# Side-chain requirements for a minibinder against a DUF403 protein

The site on this DUF403 domain-containing protein from Alkalimarinus posed a problem of mixed chemistry. Its largely helical surface combined aromatic and aliphatic side chains, which favor burial, with hydroxyl and charged groups, which need polar partners once water is displaced. A binder had to accommodate both kinds of group.

Target sequence: MFDHRWKRLVTQGNTALKKRCNSDARDYYSQSITELDRLLKLFRKTACERVKTVDNCLAMVSMMVVSHHNMADLWQRYGVRISQTYYMEMVHQKLIDIVRDGRYPEELRSVALSELNRTYMALLSHYKTNELATEAALLVDQYSRIRGMFHLSGGVDRQASVLIH

Starting sequence of the 84-residue minibinder: MLDRLFEVIDEAIEALENSDGSDAFRDAANELKYAYRKQKRKSKTKSGESVYKALKKEALEILEPYMDSGFKKVKKMYRKVEKQ

Predicted starting complex, target first:
Amino acid sequence: MFDHRWKRLVTQGNTALKKRCNSDARDYYSQSITELDRLLKLFRKTACERVKTVDNCLAMVSMMVVSHHNMADLWQRYGVRISQTYYMEMVHQKLIDIVRDGRYPEELRSVALSELNRTYMALLSHYKTNELATEAALLVDQYSRIRGMFHLSGGVDRQASVLIH
Amino acid sequence: MLDRLFEVIDEAIEALENSDGSDAFRDAANELKYAYRKQKRKSKTKSGESVYKALKKEALEILEPYMDSGFKKVKKMYRKVEKQ
């Protein structure tokens, strides 16, 4: 499942950004996000164990985070906070959705849980910098519940069938 | 006043979603939806004037970077929001 298309799109976005072609960078990152959403759907449907290796799951989740955070950074450069916030929240929620959905491979869910700390820290810092105290408090509470559930249950396998929000 | 702004933003979202498959216009629509939902939720607890100013500002900020895309509807929607 390591698809060169999404990696190529992110590279093209980074190159466009270095050339100060912001609209091109935005378009490449957008296409990368769309491609990663397509690949996630394949991960839910396929039984092929060759594509569900730990390395592929890590690459998939890592590039999903990178693509959204690059888009958020671009919107920060535009000075459009609402759009920056949108992409940071979107990827955080996508990771939560992966962790909670037992139809995803266990390896993908485990990597998503690990990467959730990264998106949590970025989003919390963003909320604090922008004086979004209510949103920060809700985020902290949500994250504590997620970690508590999986810590107590010994991993994602046990939580997939009994997760109560 | 706030209801009219909501209607214009709804029209902008719909126009962008019905464009011929550009990921950029889909993104703009989703960003507008996000801003709209946030401000609509806040309208239950904050003044209508505060919500109106924030939403109008956010909608214009979202649309402006897309105006050089060659899609005339973005410019049209920007002007409609600006007139509110």
């Amino acid at each position: 499942m390591f698809d060169h298309r999404w990696k190529r799109l992110v590279t093209q976005g980074n190159t466009a950004l270095k050339k100060r072609c912001n609209s091109d960078a935005r378009d490449y990152y957008s296409q990368s996000i769309t491609e990663l959403d397509r690949l996630l759907k394949l991960f839910r449907k396929t039984a092929c164990e060759r594509v569900k290796t730990v390395d592929n799951c890590l690459a998939m989740v890592s590039m999903m985070v990178v693509s959204h955070h690059n888009m958020a950074d671009l919107w920060q450069r535009y000075g459009v906070r609402i759009s920056q916030t949108y992409y940071m929240e979107m990827v955080h929620q996508k990771l939560i959705d992966i962790v909670r959905d037992g139809r995803y491979p266990e390896e993908l869910r485990s990597v998503a849980l690990s990467e959730l700390n990264r998106t949590y820290m970025a989003l919390l810092s963003h909320y604090k910098t922008n004086e979004l105290a209510t949103e920060a408090a809700l985020l902290v509470d949500q994250y504590s519940r997620i970690r508590g559930m999986f810590h107590l249950s010994g991993g994602v396998d046990r939580q997939a069938s009994v997760l109560i929000h | 006043m706030l209801d009219r702004l909501f209607e214009v933003i709804d029209e902008a979202i719909e126009a962008l979603e019905n464009s011929d498959g550009s990921d950029a216009f889909r993104d703009a629509a989703n960003e507008l939806k996000y801003a709209y939902r946030k401000q609509k939720r806040k309208s239950k607890t904050k003044s209508g004037e505060s919500v109106y100013k924030a939403l109008k500002k956010e909608a214009l900020e979202i649309l402006e970077p897309y105006m050089d895309s060659g899609f005339k509807k973005v410019k049209k929607m920007y002007r409609k929001v600006e007139k509110q």

All structures, and all reported gains, losses and neutral effects, were computational estimates rather than measurements.

In the starting model, binder helix 2 reached from target Ser30 and Thr34 to target Tyr86, Tyr87 and Glu89. Binder helix 3 lay against target Arg26, Trp75, Tyr78, Val80 and Ile82. Each step introduced one mutation into the parent sequence, meaning the best design up to that point, and was compared with it.

## The surface around target Ile82

Step 1. Following Glu58→Arg in binder helix 3, the complex showed severely impaired predicted binding. Glu58 had packed against target Ile82, whereas the variant could not be placed on the target with confidence. Arginine lengthens the side chain and reverses its charge, and with target Arg81 nearby, repulsion was one possible cause. The mutation was discarded.

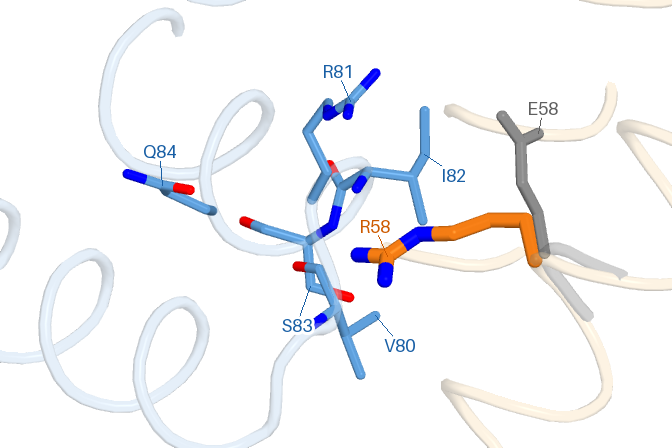
Binder Glu58→Arg overlaid on the parent pose near target Val80, Arg81 and Ile82, with the old side chain in gray, the new one in orange and target residues in blue. Only one of the repeated predictions is pictured each time, with dashes for its possible hydrogen bonds; the text counts only contacts that most of the models share.

Step 2. The Tyr34→Phe variant, altered in binder helix 2, was expected to bind much more weakly than the parent sequence. Tyr34 had packed against target Ile82, Tyr86 and Glu89 and formed a hydrogen bond to Glu89. No reliable binding mode emerged with phenylalanine. Since the two residues differ only by a hydroxyl, the result suggested that the bond to the target carboxylate mattered. Tyrosine was retained.

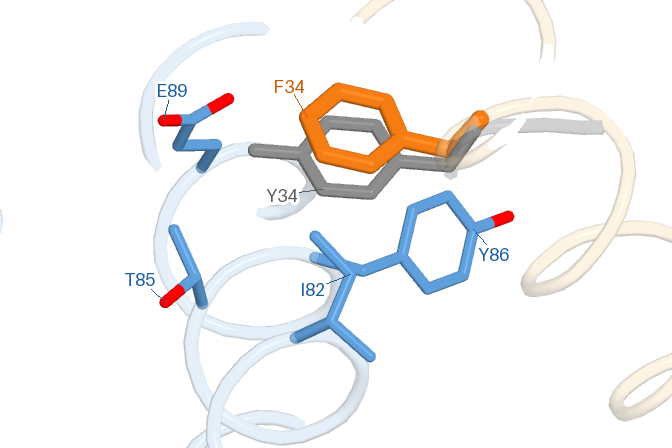
Binder Tyr34→Phe overlaid on the parent pose, with target Ile82, Thr85, Tyr86 and Glu89.

Step 3. Relative to the parent sequence, Tyr34→Arg made the design a far poorer predicted binder. Arginine could in principle have paired with target Glu89, but the model found no convincing arrangement of the complex. A flexible, charged chain was probably a poor substitute for a flat ring against target Ile82 and Tyr86. The ability to donate a hydrogen bond did not appear sufficient, and the mutation was dropped.

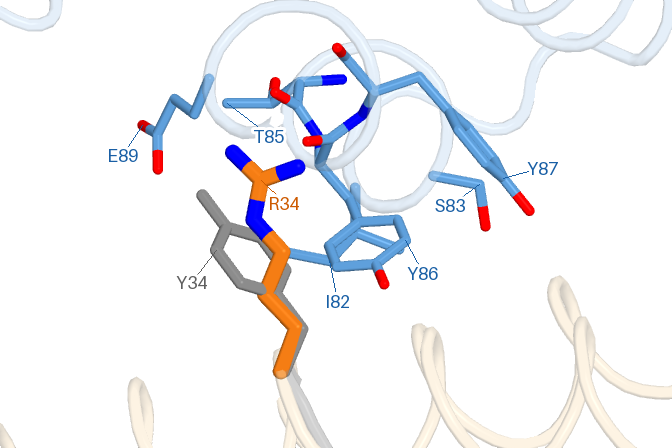
Binder Tyr34→Arg superimposed on the parent pose, with target Ile82, Tyr86, Glu89 and their neighbors.

## Helix 3 and the adjoining loop

Step 4. The model suggested that Asp68→Arg left affinity far lower than before. Asp68, in the binder loop after helix 3, had only grazed target Ser23, yet the variant's position on the target became uncertain. So marginal a contact did not explain the loss, which may have involved the shape or charge of the loop. The parent sequence was unchanged.

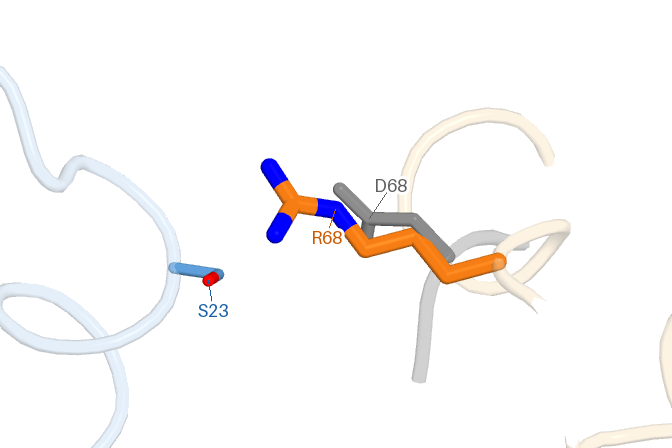
Binder Asp68→Arg overlaid on the parent pose beside target Ser23.

Step 5. Ile62→Asn, in binder helix 3, was predicted to impair binding severely. Ile62 had packed against target Ile82, pairing one branched hydrocarbon with another, and no dependable complex was obtained with asparagine. A polar amide is costly to bury without hydrogen-bond partners and is also less favorable in a helix, so either property could have contributed. Isoleucine was kept.

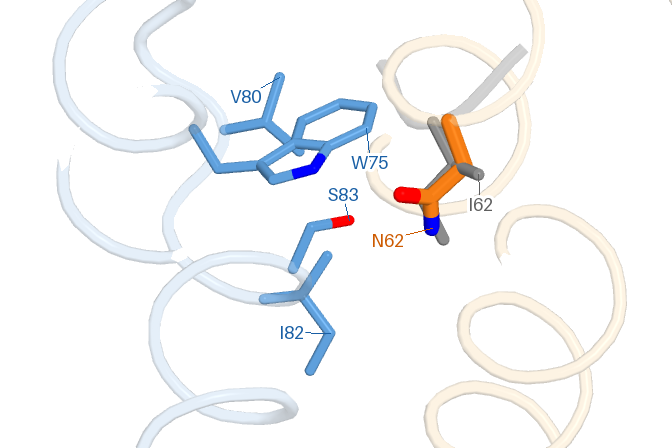
Binder Ile62→Asn superimposed on the parent pose, with target Trp75, Val80, Ile82 and Ser83.

## Contact sites along helix 2

Step 6. Tyr34→Ala likely made the design a much looser binder than the parent sequence. Alanine removed the ring that had lain against target Ile82 and Tyr86, along with the hydroxyl available to target Glu89, and the variant had no well-defined placement. Together with the phenylalanine and arginine results, this implied that the site needed both aromatic bulk and a polar tip. The mutation was not adopted.

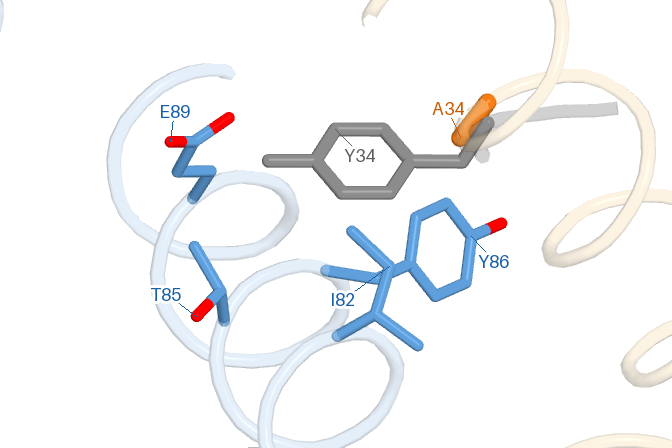
Binder Tyr34→Ala overlaid on the parent pose, with target Ile82, Thr85, Tyr86 and Glu89.

Step 7. Following Asp23→Glu, near the start of binder helix 2, computed binding fell sharply. Asp23 had made only glancing contact with target Ser30, Gln31 and Thr34. Glutamate preserved the charge and added a single methylene, yet the model no longer settled on a trustworthy complex. The contacts offered no clear explanation, although a longer side chain may have fitted poorly at this edge. The variant was set aside.

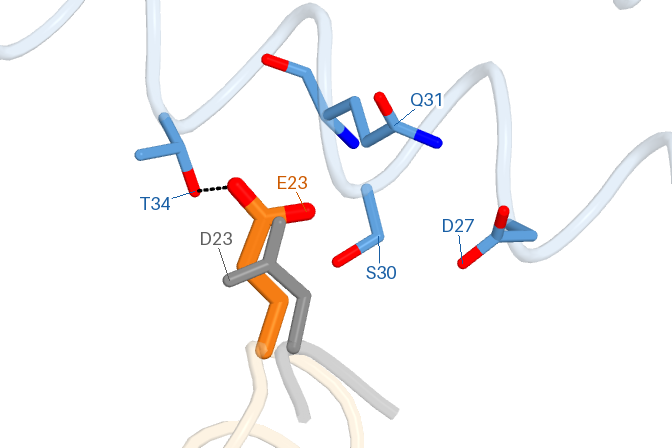
Binder Asp23→Glu, with target Asp27, Ser30, Gln31 and Thr34.

Step 8. The Asp23→Pro variant was expected to bind more strongly than the parent sequence. Where aspartate had brushed target Ser30, Gln31 and Thr34, proline brushed only Ser30, so added contact did not account for the gain. Proline is often favorable in the first turn of a helix, where it restricts the backbone without breaking helical hydrogen bonds. It also removed a negative charge near target Asp27. Either effect would fit the contrast with glutamate, but neither was established. This variant became the parent sequence.

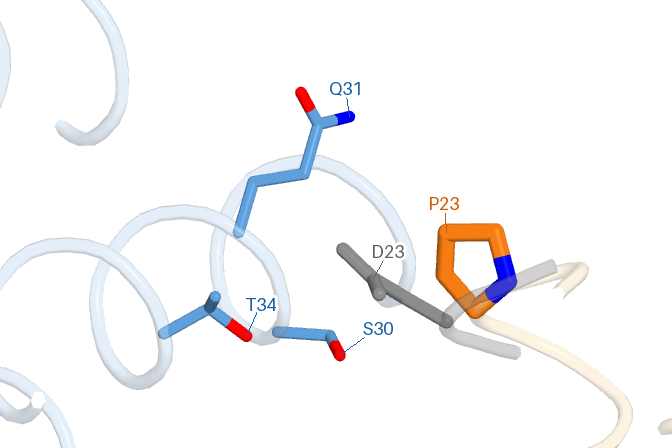
Binder Asp23→Pro, with target Ser30, Gln31 and Thr34.

Step 9. Relative to the new parent sequence, Tyr34→Phe again yielded a far poorer predicted binder. This time the complex could be modelled, and phenylalanine still packed against target Ile82, Tyr86 and Glu89. However, the hydrogen bond to Glu89 was gone, the binder shifted on the target, and the backbone of binder Pro65 lost its hydrogen bond to target Arg26. The tyrosine hydroxyl therefore seemed to help fix the binder's position in a way that ring packing alone could not. Tyr34 remained.

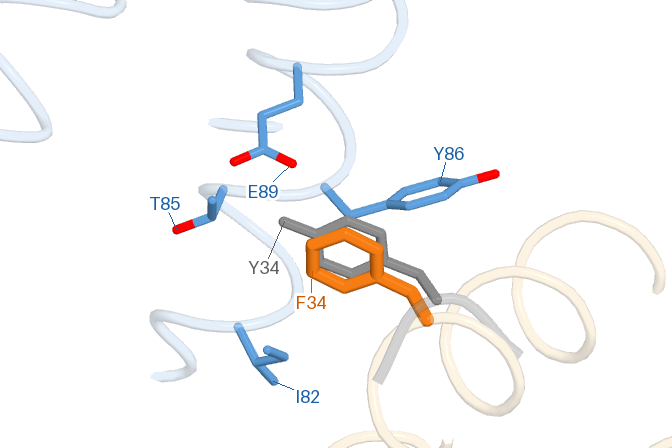
Binder Tyr34→Phe, with target Ile82, Thr85, Tyr86 and Glu89.

## Helix 1 and the loop at the interface margin

Step 10. The model suggested that Ile9→Val left affinity about where it was. Neither residue at this position in binder helix 1 made persistent contact with the target. Valine is one methylene smaller but remains branched and hydrophobic, and the fold presumably absorbed the difference. With no predicted advantage, the mutation was not carried forward.

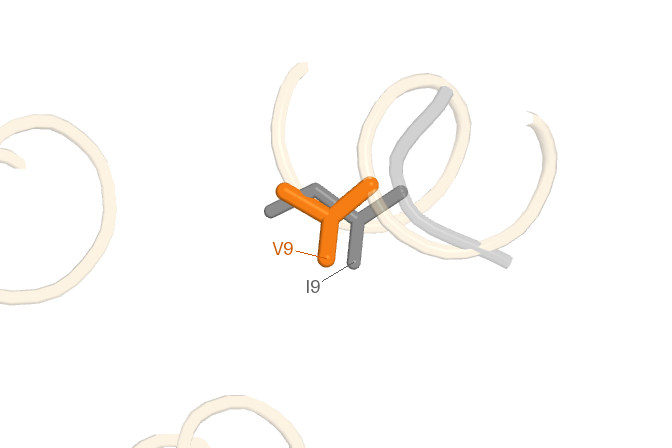
Binder Ile9→Val, with no target residue near enough to be shown.

Step 11. Asp68→Thr probably caused a large loss of binding. In the current parent sequence, this binder loop residue had no lasting contact with the target, but the threonine variant could not be docked reliably. Direct contacts again left the result unexplained. Because both a long cationic residue and a small neutral one had fared badly, aspartate may have supported the loop through its charge or local hydrogen bonding. It was retained.

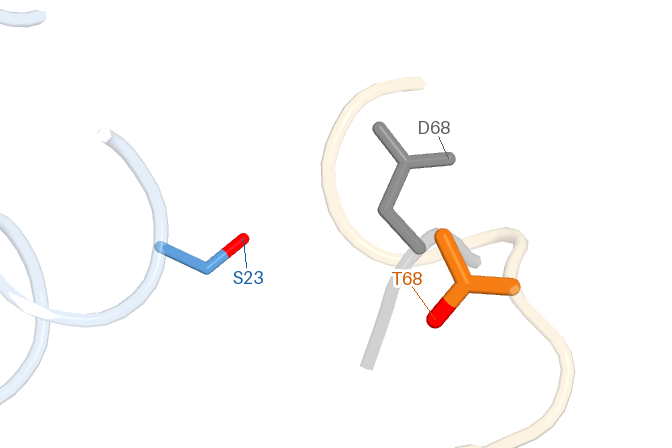
Binder Asp68→Thr overlaid on the parent pose beside target Ser23.

## The middle of helix 2, and helix 4

Step 12. Glu31→Pro likely made the binder neither tighter nor looser than the parent sequence. Glu31, in helix 2, had packed against target Trp75, Ser83, Tyr86 and Tyr87, with hydrogen bonds to Ser83 and Tyr87. Proline kept only the packing against Ser83 and Tyr86. Elsewhere, binder Asp27 gained a hydrogen bond to target Tyr87, while binder Arg26 lost its bonds to target Ser30 and Thr34.

The neutral outcome was notable because proline usually strains the middle of a helix. Asp27 may have compensated by taking over as the partner of the Tyr87 hydroxyl. The rearrangement brought no predicted gain, so Glu31 stayed.

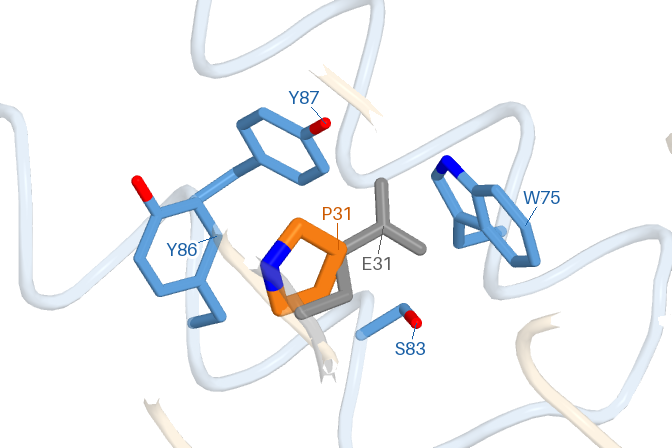
Binder Glu31→Pro, with target Trp75, Ser83, Tyr86 and Tyr87.

Step 13. Following Lys73→Ile in binder helix 4, the complex showed improved predicted binding. Neither lysine nor isoleucine was in sustained contact with the target, so the interface contacts did not explain the gain. Replacing a flexible cation with a hydrophobic residue may have improved packing within the binder or eased repulsion in this lysine-rich segment. The mutation joined Pro23 in the parent sequence.

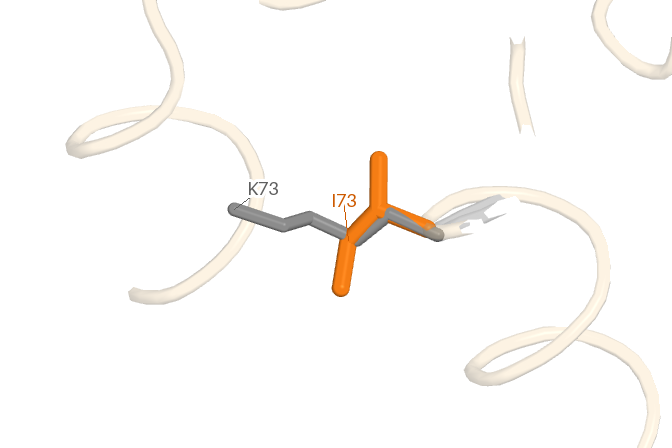
Binder Lys73→Ile, with no target residue within drawing range.

Step 14. The Glu31→Asp variant was expected to bind far more weakly than the parent sequence. Glutamate had lain against target Trp75 and Tyr86 while reaching the hydroxyls of Ser83 and Tyr87, and with aspartate no credible complex was found. Lost hydrogen bonds alone were an unlikely cause, since proline had been tolerated without them in the previous parent. More plausibly, the shorter side chain left a charge among aromatic rings and out of reach of its partners, a penalty that uncharged proline avoided. Glutamate was kept.

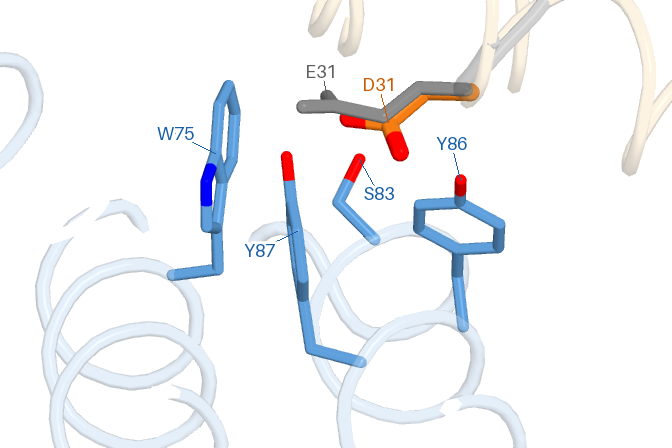
Binder Glu31→Asp superimposed on the parent pose, with target Trp75, Ser83, Tyr86 and Tyr87.

Step 15. Relative to the parent sequence, Ala24→Ile made the design a poorer predicted binder. Ala24, early in binder helix 2, had made only faint contact with target Asp27, whereas isoleucine packed against it. The added contact put hydrocarbon beside a carboxylate and may have hindered its solvation. Isoleucine also favors helices less than alanine does. The mutation was rejected.

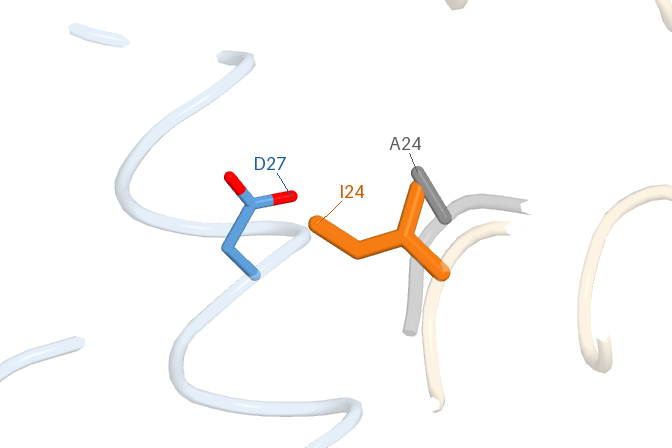
Binder Ala24→Ile beside target Asp27.

## The resulting complex

The best design carried Asp23→Pro and Lys73→Ile. It was predicted to bind far better than the starting design, and its interface was modelled with confidence.

Final sequence: MLDRLFEVIDEAIEALENSDGSPAFRDAANELKYAYRKQKRKSKTKSGESVYKALKKEALEILEPYMDSGFKIVKKMYRKVEKQ

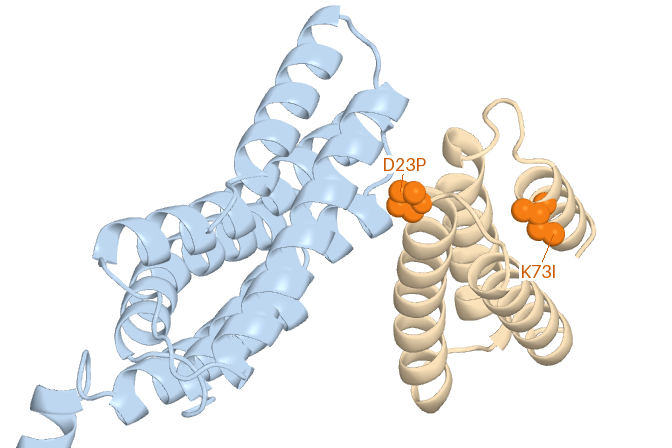
The whole final complex, with the target in pale blue, the binder in pale orange and the side chains changed by Asp23→Pro and Lys73→Ile as orange spheres.

## What the predictions favored at this site

The predictions favored a binder that covered target Ile82 and the neighboring aromatic rings while satisfying the polar groups among them. Binder position 34 called for tyrosine, with its ring against target Ile82 and Tyr86 and its hydroxyl bonded to Glu89. Phenylalanine, arginine and alanine were all strongly disfavored. Against target Ile82, hydrophobic Ile62 was preferred to asparagine, and Glu58 to arginine. At binder position 31, glutamate had the reach to bond with target Ser83 and Tyr87. Proline was tolerated there, but the shorter acid was not.

The remaining contacts were not tested by mutation. Binder Arg26 formed hydrogen bonds to target Ser30 and Thr34, and binder Asp27 to Ser30. In helix 3, Glu61 packed against target Val80, Pro65 against target Trp75 and Tyr78, and Tyr66 against target Arg26 and Trp75.

Outside the main contacts, the predictions favored proline over an acidic residue at binder position 23, isoleucine over lysine at 73, and keeping Asp68 in the loop. They also favored small Ala24 over a bulky hydrophobic residue beside target Asp27. Both predicted gains came without new target contacts at the mutated position, which suggested that the binder's own conformation deserved as much attention as the residues facing the target.